Interviewer: The target is a beta-lactamase from Campylobacterota, possibly just one domain of it: METTMENANKAFNEERYDVSFAMFNALAKEGYTDAIYLVGRHYKEGYGVEADHEKAISIWKRASKRGSLDAQYALLEITQTTTQCCKG

The starting binder is a nanobody of 122 residues: QVQLQESGGGLVQAGGSLRLSCAASGTDLSIAYVGWYRQAPGKERELVASIIGDDLTDYADSVKGRFTISRDNAKNTVYLQMNSLKPEDTAVYYCAVLTLTNPTTRERKDYWGQGTQVTVSS

The predicted pose of the binder on its target:
Amino acid sequence: METTMENANKAFNEERYDVSFAMFNALAKEGYTDAIYLVGRHYKEGYGVEADHEKAISIWKRASKRGSLDAQYALLEITQTTTQCCKG
Amino acid sequence: QVQLQESGGGLVQAGGSLRLSCAASGTDLSIAYVGWYRQAPGKERELVASIIGDDLTDYADSVKGRFTISRDNAKNTVYLQMNSLKPEDTAVYYCAVLTLTNPTTRERKDYWGQGTQVTVSS
């Protein structure tokens, strides 16, 4: 299967997360901003990889600097969730 | 409603410093994504620095080590300290505030300041 955004999204939608994680990582290295954002989602949710919120944030900072609005809001959303975790 | 007041721009010699301020009313900056963007003539707007919460800051590569973003929660104000300024930093600087306004729907709303001119002379 050719590594393209279309095929990576198909694997993701079919919940084949090992495949989607590998494909989005390859696309992210080629500079696809949407792929960078989606690698961050895999780390945030644990799709095909052990969940790692700090890694997700690091990756989303990269996508955000490339103009990804989705990454900017993802950074806001994960920060708000973490801030509210300590209420009884 | 939401109002953003930018200040601190002006004319400065290369190597100098400026501090930009973005004071907000109608929204709480401690729970928002606050970014400073800049746009030079003939160029696209670019993210310069951002801050979320206490510790989540980020910077464009071109300004790392020279610019510092910070927030004063008591004044509901975000600052951009700009040191070692270069002519390439000349631009209109914009404060932008991104919010999630509904805890159920997570509706996105963004607010932009009018911009403040920074001019760095040789």
């Amino acid at each position: 299967m050719e590594t393209t955004m279309e095929n990576a999204n198909k694997a993701f939608n079919e919940e084949r997360y090992d495949v989607s994680f590998a494909m989005f990582n390859a696309l992210a290295k080629e500079g696809y901003t949407d792929a960078i954002y989606l690698v961050g989602r895999h780390y945030k949710e644990g799709y095909g990889v052990e969940a790692d919120h700090e890694k997700a944030i690091s990756i989303w900072k990269r996508a955000s600097k490339r103009g990804s609005l989705d990454a900017q809001y993802a950074l806001l959303e994960i920060t708000q969730t973490t801030t509210q975790c300590c209420k009884g | 409603q939401v109002q953003l007041q930018e200040s601190g721009g002006g004319l400065v010699q290369a190597g100098g410093s400026l501090r930009l301020s973005c004071a907000a009313s109608g929204t709480d900056l401690s729970i928002a994504y606050v970014g400073w963007y800049r746009q030079a003539p003939g160029k696209e707007r670019e993210l310069v620095a951002s801050i979320i919460g206490d510790d989540l800051t980020d910077y464009a590569d071109s300004v790392k080590g020279r610019f510092t973003i910070s927030r004063d929660n008591a004044k509901n104000t975000v600052y951009l300290q700009m040191n070692s300024l270069k002519p390439e930093d000349t631009a209109v600087y914009y404060c932008a505030v991104l919010t999630l306004t509904n805890p159920t729907t997570r509706e996105r709303k963004d607010y932009w300041g009018q911009g403040t001119q920074v001019t760095v002379s040789s």

Where do they meet?

Designer: On a mostly helical surface of the target, where Tyr73, Leu75 and Leu76 offer hydrophobic contact among polar Ser64 and Gln72, positive Lys61 and Lys65, and negative Asp70 and Glu77. All three of the nanobody's binding loops, CDR1 to CDR3, reach it. Numbering is sequential along each chain, without an antibody scheme. The structures and the effects of each change are computed, not measured.

Interviewer: Each candidate builds on the running best and is compared with it. What does Tyr59→Arg/Leu98→Lys/Leu100→Ala do?

Designer: Predicted binding is much weaker, with no reliable pose. In CDR3, Leu98 rests against the target's Gln72 and Tyr73, and Leu100 against Tyr73, Leu76 and Glu77. Adding charge to one and shortening the other plausibly spoils this hydrophobic contact. Tyr59, in CDR2, only grazes the target's Lys65.

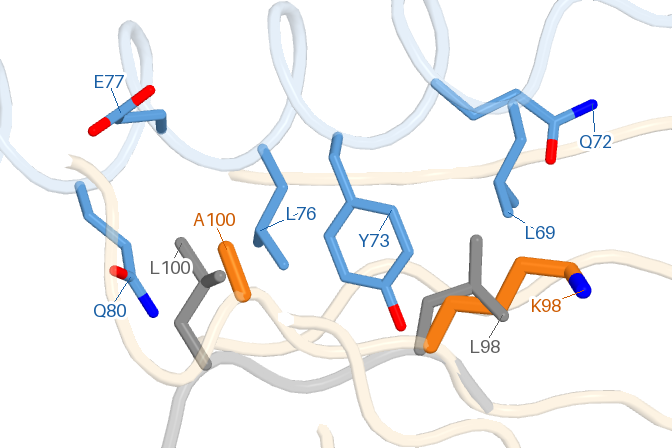
Leu98→Lys/Leu100→Ala overlaid on the earlier pose near the target's Gln72, Tyr73 and Leu76, with old side chains gray, new ones orange and target residues blue. Only one of the repeated predictions is pictured each time, with dashes for its possible hydrogen bonds; the discussion ignores those that don't recur across predictions.

Interviewer: And Tyr33→Phe/Ile52→Val?

Designer: It comes out far ahead in the prediction and becomes the running best. In CDR1, Phe33 keeps its contact with the target's Gln72 and Leu76 but gives up the hydrogen bond to Ser64. In CDR2, the smaller Val52 holds the target's Leu75 and Leu76 and releases Thr79. The binder's Lys64 also stops crowding the like-charged target Lys65. Trimming may let the surfaces settle together, though neither change is tested alone.

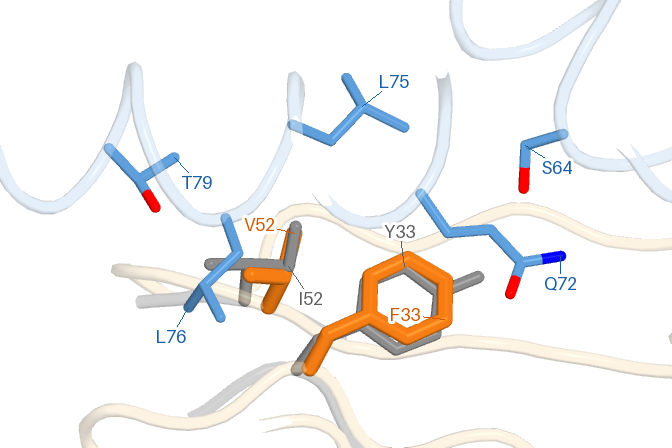
Tyr33→Phe/Ile52→Val beside the target's Ser64, Gln72, Leu75 and Leu76.

Interviewer: What about Thr57→Tyr/Arg108→Trp?

Designer: This is expected to be a much weaker binder, and the model cannot place it with confidence. Thr57, in CDR2, makes a backbone hydrogen bond to the target's Lys61. Arg108, in CDR3, forms a salt bridge with the target's Asp70 and leans on Tyr73. Either bulky ring could be hard to accommodate.

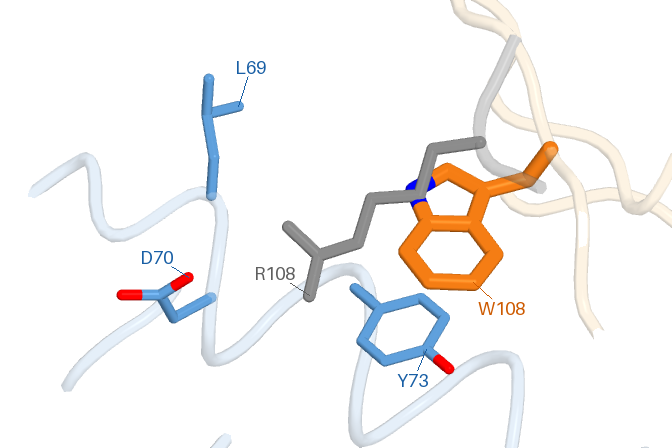
Arg108→Trp near the target's Leu69, Asp70 and Tyr73.

Interviewer: How does Ile31→Lys/Asp54→Arg fare?

Designer: Predicted binding is stronger, so both changes carry forward. Lys31, in CDR1, keeps the backbone hydrogen bond to the target's Gln80, while position 54, in CDR2, has no lasting contact before or after. The binder becomes more positive, but the contacts don't explain the gain.

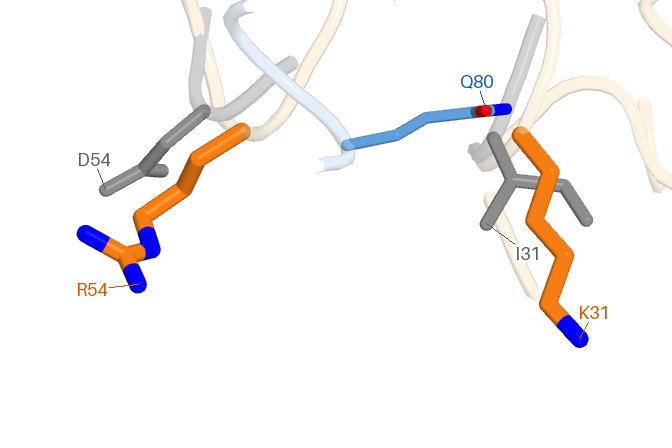
Ile31→Lys/Asp54→Arg with the target's Gln80.

Interviewer: Then Leu56→Ala/Arg106→Lys?

Designer: It comes out behind in the prediction. In CDR3, Lys106 preserves arginine's salt bridge with the target's Glu77. In CDR2, however, Ala56 loses leucine's contact with the target's Ile57 and Lys61. The binder's Val52 also leaves Leu75, and its Thr57 loses the bond to Lys61, so a loosened CDR2 is the likelier cause.

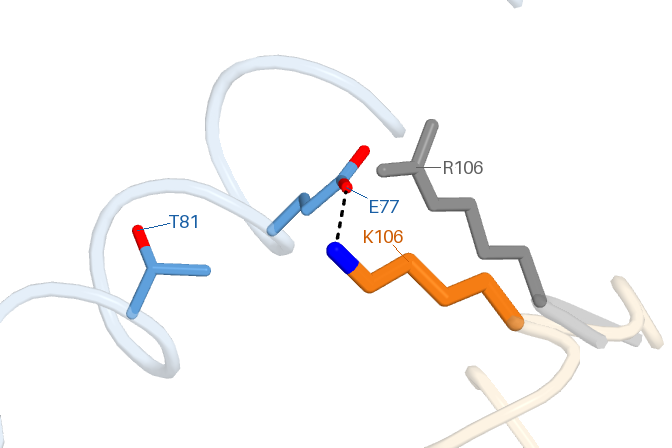
Arg106→Lys beside the target's Glu77 and Thr81.

Interviewer: What happens with Val52→Asp/Tyr59→Lys?

Designer: Predicted binding is far weaker, and no convincing pose emerges. Val52 sits against the target's Leu75 and Leu76, where a carboxylate would shed water without finding a partner. Lys59 also adds positive charge near the target's Lys65.

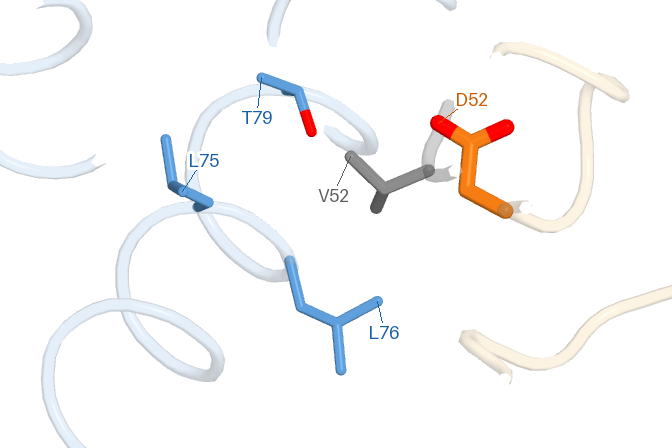
Val52→Asp by the target's Leu75, Leu76 and Thr79.

Interviewer: And Ala32→Ser/Arg108→Tyr?

Designer: The model expects a weaker binder. Ser32, in CDR1, skims the target's Leu76 as alanine does. Tyr108 stays on the target's Tyr73 but gives up the Asp70 salt bridge. CDR3 loosens too, with Leu100 leaving Leu76 and Glu77. New contacts with the target's Lys65 and Thr79 apparently don't compensate.

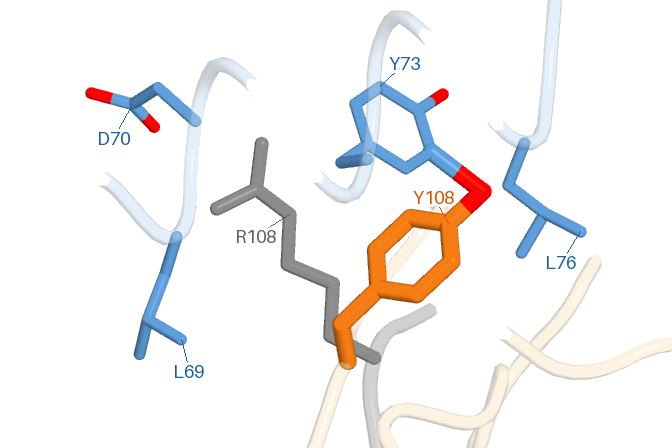
Arg108→Tyr among the target's Leu69, Asp70, Tyr73 and Leu76.

Interviewer: What of Phe33→Arg/Thr57→Arg?

Designer: It falls far behind in the prediction, without a dependable pose. Phe33's ring against the target's Gln72 gives way to a flexible, charged chain, and Arg57 brings positive charge toward the target's Lys61. Either could be disruptive.

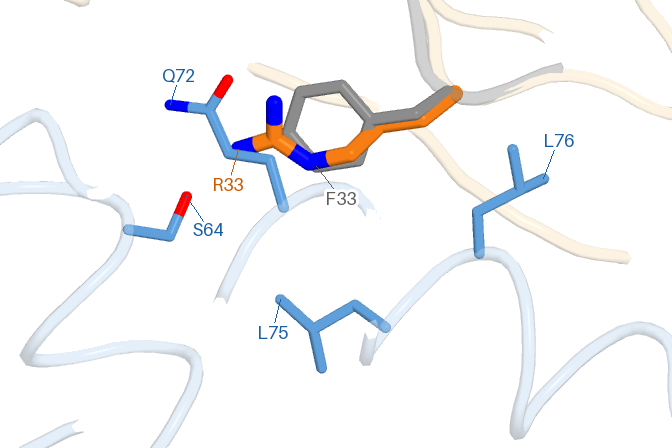
Phe33→Arg overlaid on the earlier pose, near the target's Gln72, Leu75 and Leu76.

Interviewer: How about Phe33→Leu/Asp58→Pro/Leu98→Thr?

Designer: Predicted binding is much weaker, and the placement is uncertain. Asp58, in CDR2, lies against the target's Lys61 and forms a salt bridge with Lys65; proline removes that charge and constrains the backbone. The other changes shrink side chains that meet the target's Gln72 and, for Leu98, Leu69 and Tyr73. The blame can't be divided.

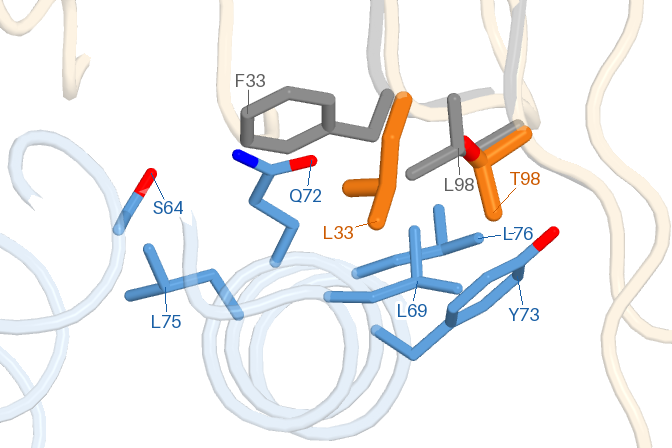
Phe33→Leu/Leu98→Thr overlaid on the earlier pose, by the target's Leu69, Gln72 and Tyr73.

Interviewer: And Leu56→Pro/Tyr59→Lys?

Designer: A much weaker binder is expected. Pro56 loses the target's Ile57 and Lys61, while Lys59 only brushes Lys65. The binder's Thr57 hydrogen bond and Asp58 salt bridge both disappear, although its Asp61 now pairs with Lys65. Proline may distort this stretch of CDR2.

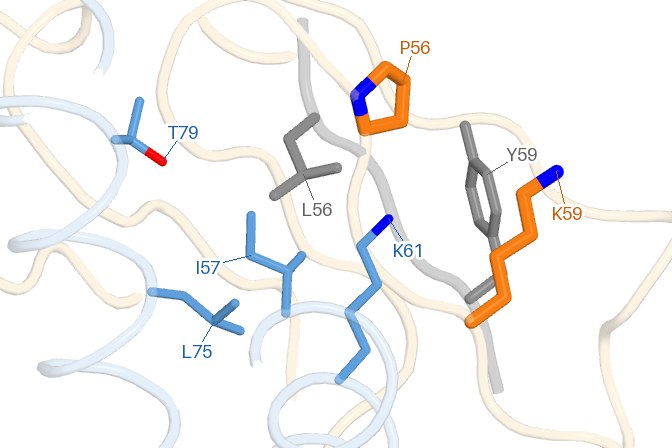
Leu56→Pro/Tyr59→Lys near the target's Ile57, Lys61 and Leu75.

Interviewer: What does Leu56→Asn/Leu100→Ile/Asp110→Gln do?

Designer: Predicted binding is essentially unchanged, so the running best stays. Asn56 trades the target's Ile57 and Lys61 for Thr79. Ile100 keeps leucine's partners, and Gln110, in CDR3, reaches the target's Leu69, where aspartate only grazes Tyr73. The changes may be individually harmless or may cancel out.

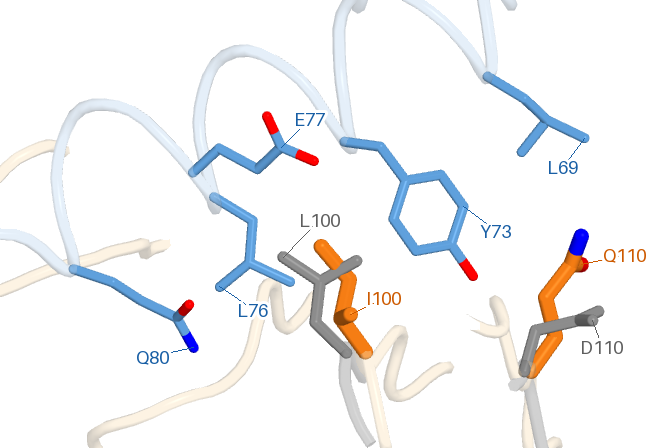
Leu100→Ile/Asp110→Gln with the target's Leu69, Tyr73, Leu76 and Glu77.

Interviewer: Then Ala32→Gly/Asp58→Ile?

Designer: The prediction puts it far behind. Ile58 still touches the target's Lys61 and Lys65 but cannot form a salt bridge, and the binder's Thr57 loses its hydrogen bond. Its Asp61 picks up Lys65, seemingly a poor substitute. Gly32 still skims the target's Leu76, though it may make CDR1 floppier.

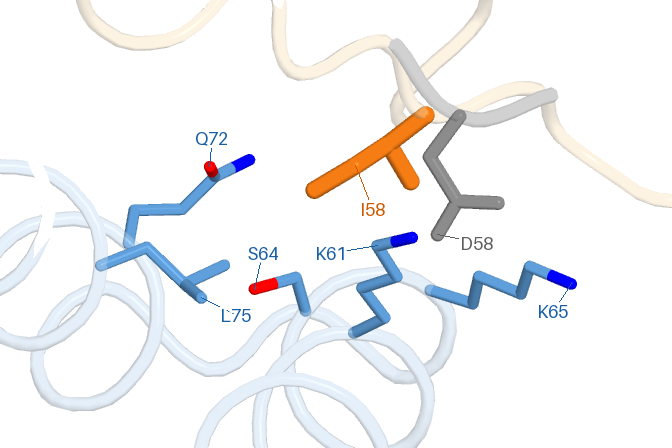
Asp58→Ile beside the target's Lys61, Ser64 and Lys65.

Interviewer: And Ala32→Val/Phe33→Tyr/Asp58→Gln?

Designer: Predicted binding is far weaker. Tyr33 and Gln58 both hydrogen-bond to the target's Ser64, and Val32 hardly meets Leu76. But position 58 loses its salt bridge to the target's Lys65, the binder's Thr57 loses its bond to Lys61, and Leu98 leaves Gln72. New hydrogen bonds need not make up for those losses.

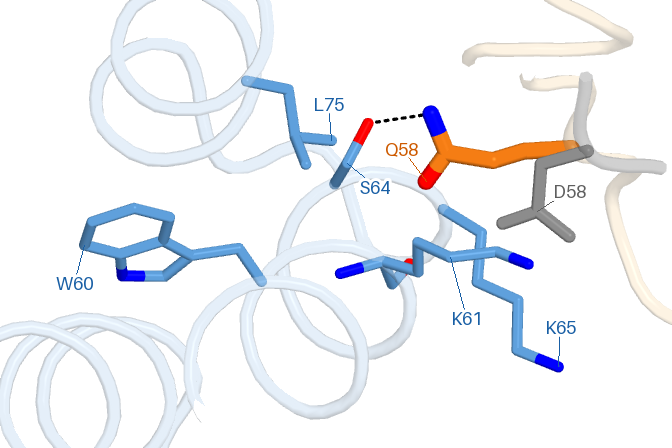
Asp58→Gln near the target's Lys61, Ser64 and Lys65.

Interviewer: What about Phe33→Trp/Val52→Ile/Thr99→Ile?

Designer: It comes out far behind in the prediction. Trp33 reaches the target's Leu76 as well as Gln72, and Ile52 regains Thr79, while position 99, in CDR3, stays marginal. Meanwhile the binder's Leu56 leaves the target's Ile57, and its Thr57 and Asp58 leave Lys61. Extra bulk at 33 and 52 may lever CDR2 away.

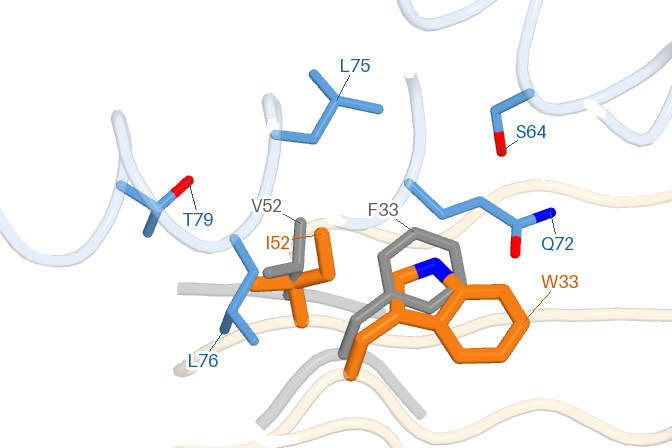
Phe33→Trp/Val52→Ile against the target's Gln72, Leu75, Leu76 and Thr79.

Interviewer: How does Arg108→Leu/Lys109→Tyr fare?

Designer: It is expected to be a much weaker binder. Leu108 forfeits the target's Asp70 and scarcely reaches Leu69 or Tyr73. Next to it in CDR3, Tyr109 exchanges a backbone hydrogen bond to the target's Tyr73 for contact with Leu69 and a hydrogen bond to Gln72. The binder's Lys31 also loses Gln80, and Leu56 loses Lys61, suggesting a wider disturbance.

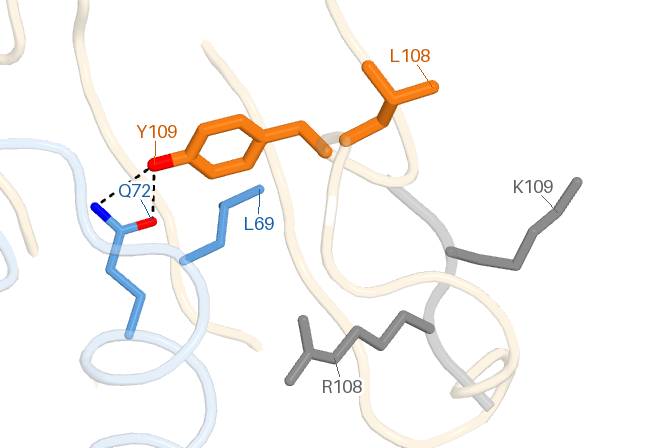
Arg108→Leu/Lys109→Tyr near the target's Leu69 and Gln72, with the old binder overlaid on the new pose.

Interviewer: And Leu56→Phe/Asp58→Pro/Leu98→Ile?

Designer: Predicted binding is much weaker, with no trustworthy pose. Proline again removes the charge facing the target's Lys65. The other changes reshape the leucines resting on the target's Ile57 and Tyr73, so they may contribute too.

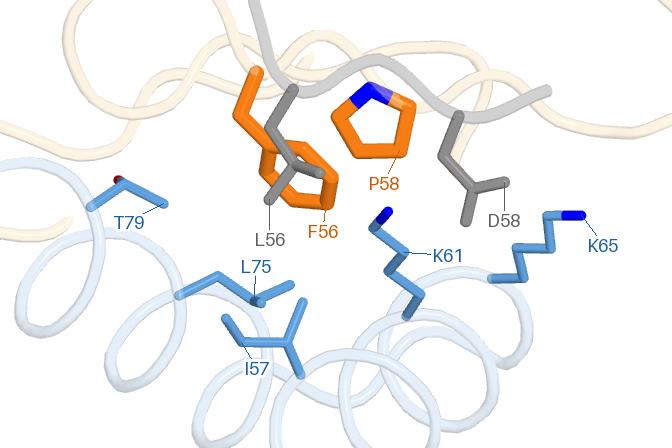
Leu56→Phe/Asp58→Pro by the target's Ile57, Lys61 and Lys65.

Interviewer: What happens with Leu100→Ile/Arg108→Phe/Asp110→Gln?

Designer: It comes out ahead in the prediction and becomes the running best. Phe108 gives up the salt bridge to the target's Asp70 but lies against both Leu69 and Tyr73. Ile100 holds Tyr73 and Leu76, and Gln110 is peripheral. The binder's Arg106 takes up Tyr73 as Leu98 leaves it, while framework Leu47 and the Tyr59 backbone engage the target's Lys65. The changes at 100 and 110 made no net difference alongside Leu56→Asn, which points toward Phe108 without isolating it.

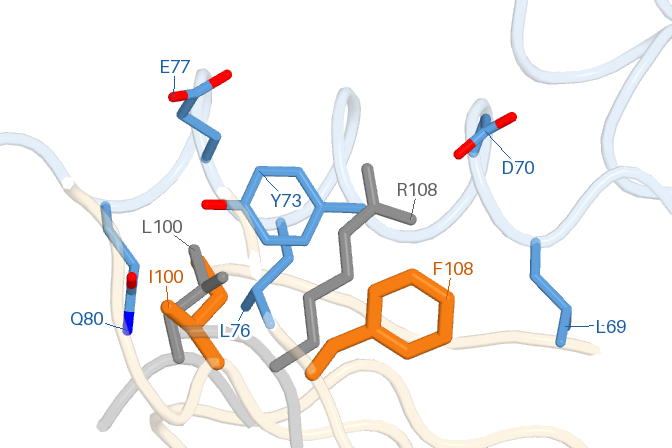
Leu100→Ile/Arg108→Phe among the target's Leu69, Asp70, Tyr73 and Leu76.

Interviewer: Then Ala32→Met/Phe33→Leu/Phe108→Ser?

Designer: Predicted binding is far weaker. Met32 remains marginal, and Leu33 keeps the target's Gln72 and Leu75. Ser108 still touches the target's Tyr73 but loses Leu69, as does the binder's Leu98, which shifts back to Gln72 and Tyr73. Removing two rings probably leaves the interface less well filled.

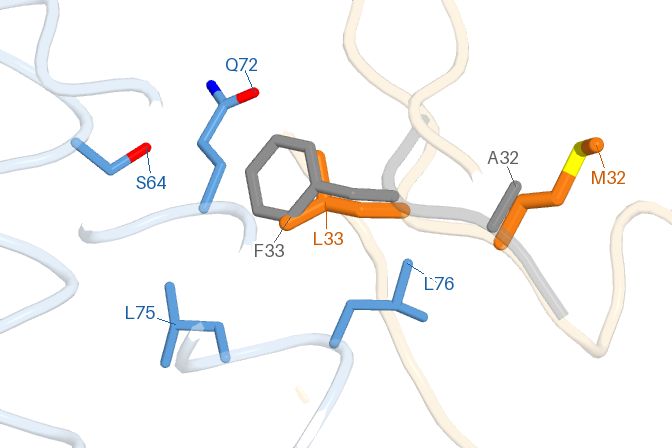
Ala32→Met/Phe33→Leu near the target's Gln72, Leu75 and Leu76.

Interviewer: And Gly53→Asn/Asp58→Trp/Arg106→Trp?

Designer: It falls behind in the prediction, and the binder docks differently. Asn53, in CDR2, hydrogen-bonds to the target's Tyr37 and the backbone of Asp70, whereas glycine only skims Thr79. Trp58 moves to the target's Thr81, and Trp106 to Leu75 and Leu76. Losing the salt bridges to Lys65 and Glu77 may remove what orients the binder.

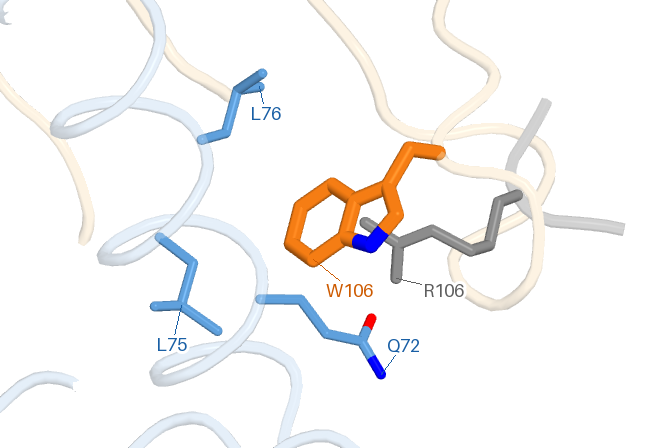
Arg106→Trp by the target's Gln72, Leu75 and Leu76, with the old binder overlaid on the new pose.

Interviewer: Which design is best overall?

Designer: The one carrying Ile31→Lys/Tyr33→Phe/Ile52→Val/Asp54→Arg/Leu100→Ile/Arg108→Phe/Asp110→Gln. Its modelled interface is confident, and its predicted binding is much stronger than at the start.

Its sequence is: QVQLQESGGGLVQAGGSLRLSCAASGTDLSKAFVGWYRQAPGKERELVASIVGRDLTDYADSVKGRFTISRDNAKNTVYLQMNSLKPEDTAVYYCAVLTITNPTTREFKQYWGQGTQVTVSS

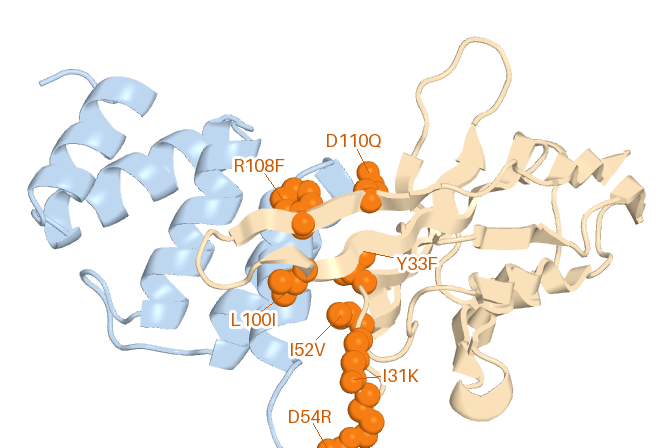
The final complex, with the target pale blue, the binder pale orange and side chains that differ from the start as orange spheres.

Interviewer: So what does this target want from a binder?

Designer: The predictions favor a closely fitted hydrophobic center. The binder's Phe33 and compact Val52 cover the target's Gln72, Leu75 and Leu76, while Leu98, Ile100 and Phe108 cover Leu69, Tyr73 and Leu76. Leu56 adds contact with the target's Ile57 and Lys61, though asparagine is tolerated there in one combination.

Around that center, they favor opposite charges: the binder's Asp58 against the target's Lys65, and a positive residue at 106 against Glu77. The salt bridge to Asp70 appears dispensable. Hydrogen bonds complete the fit, from the backbones of binder residues 31, 57 and 59 to the target's Gln80, Lys61 and Lys65, and from framework Tyr37 to Gln72.

The predictions disfavor charge at binder positions 33, 52 and 98, added bulk at 33 and 52, proline at 56 or 58, and any tested replacement of Asp58. Because the changes come in groups, these preferences are inferences about each position.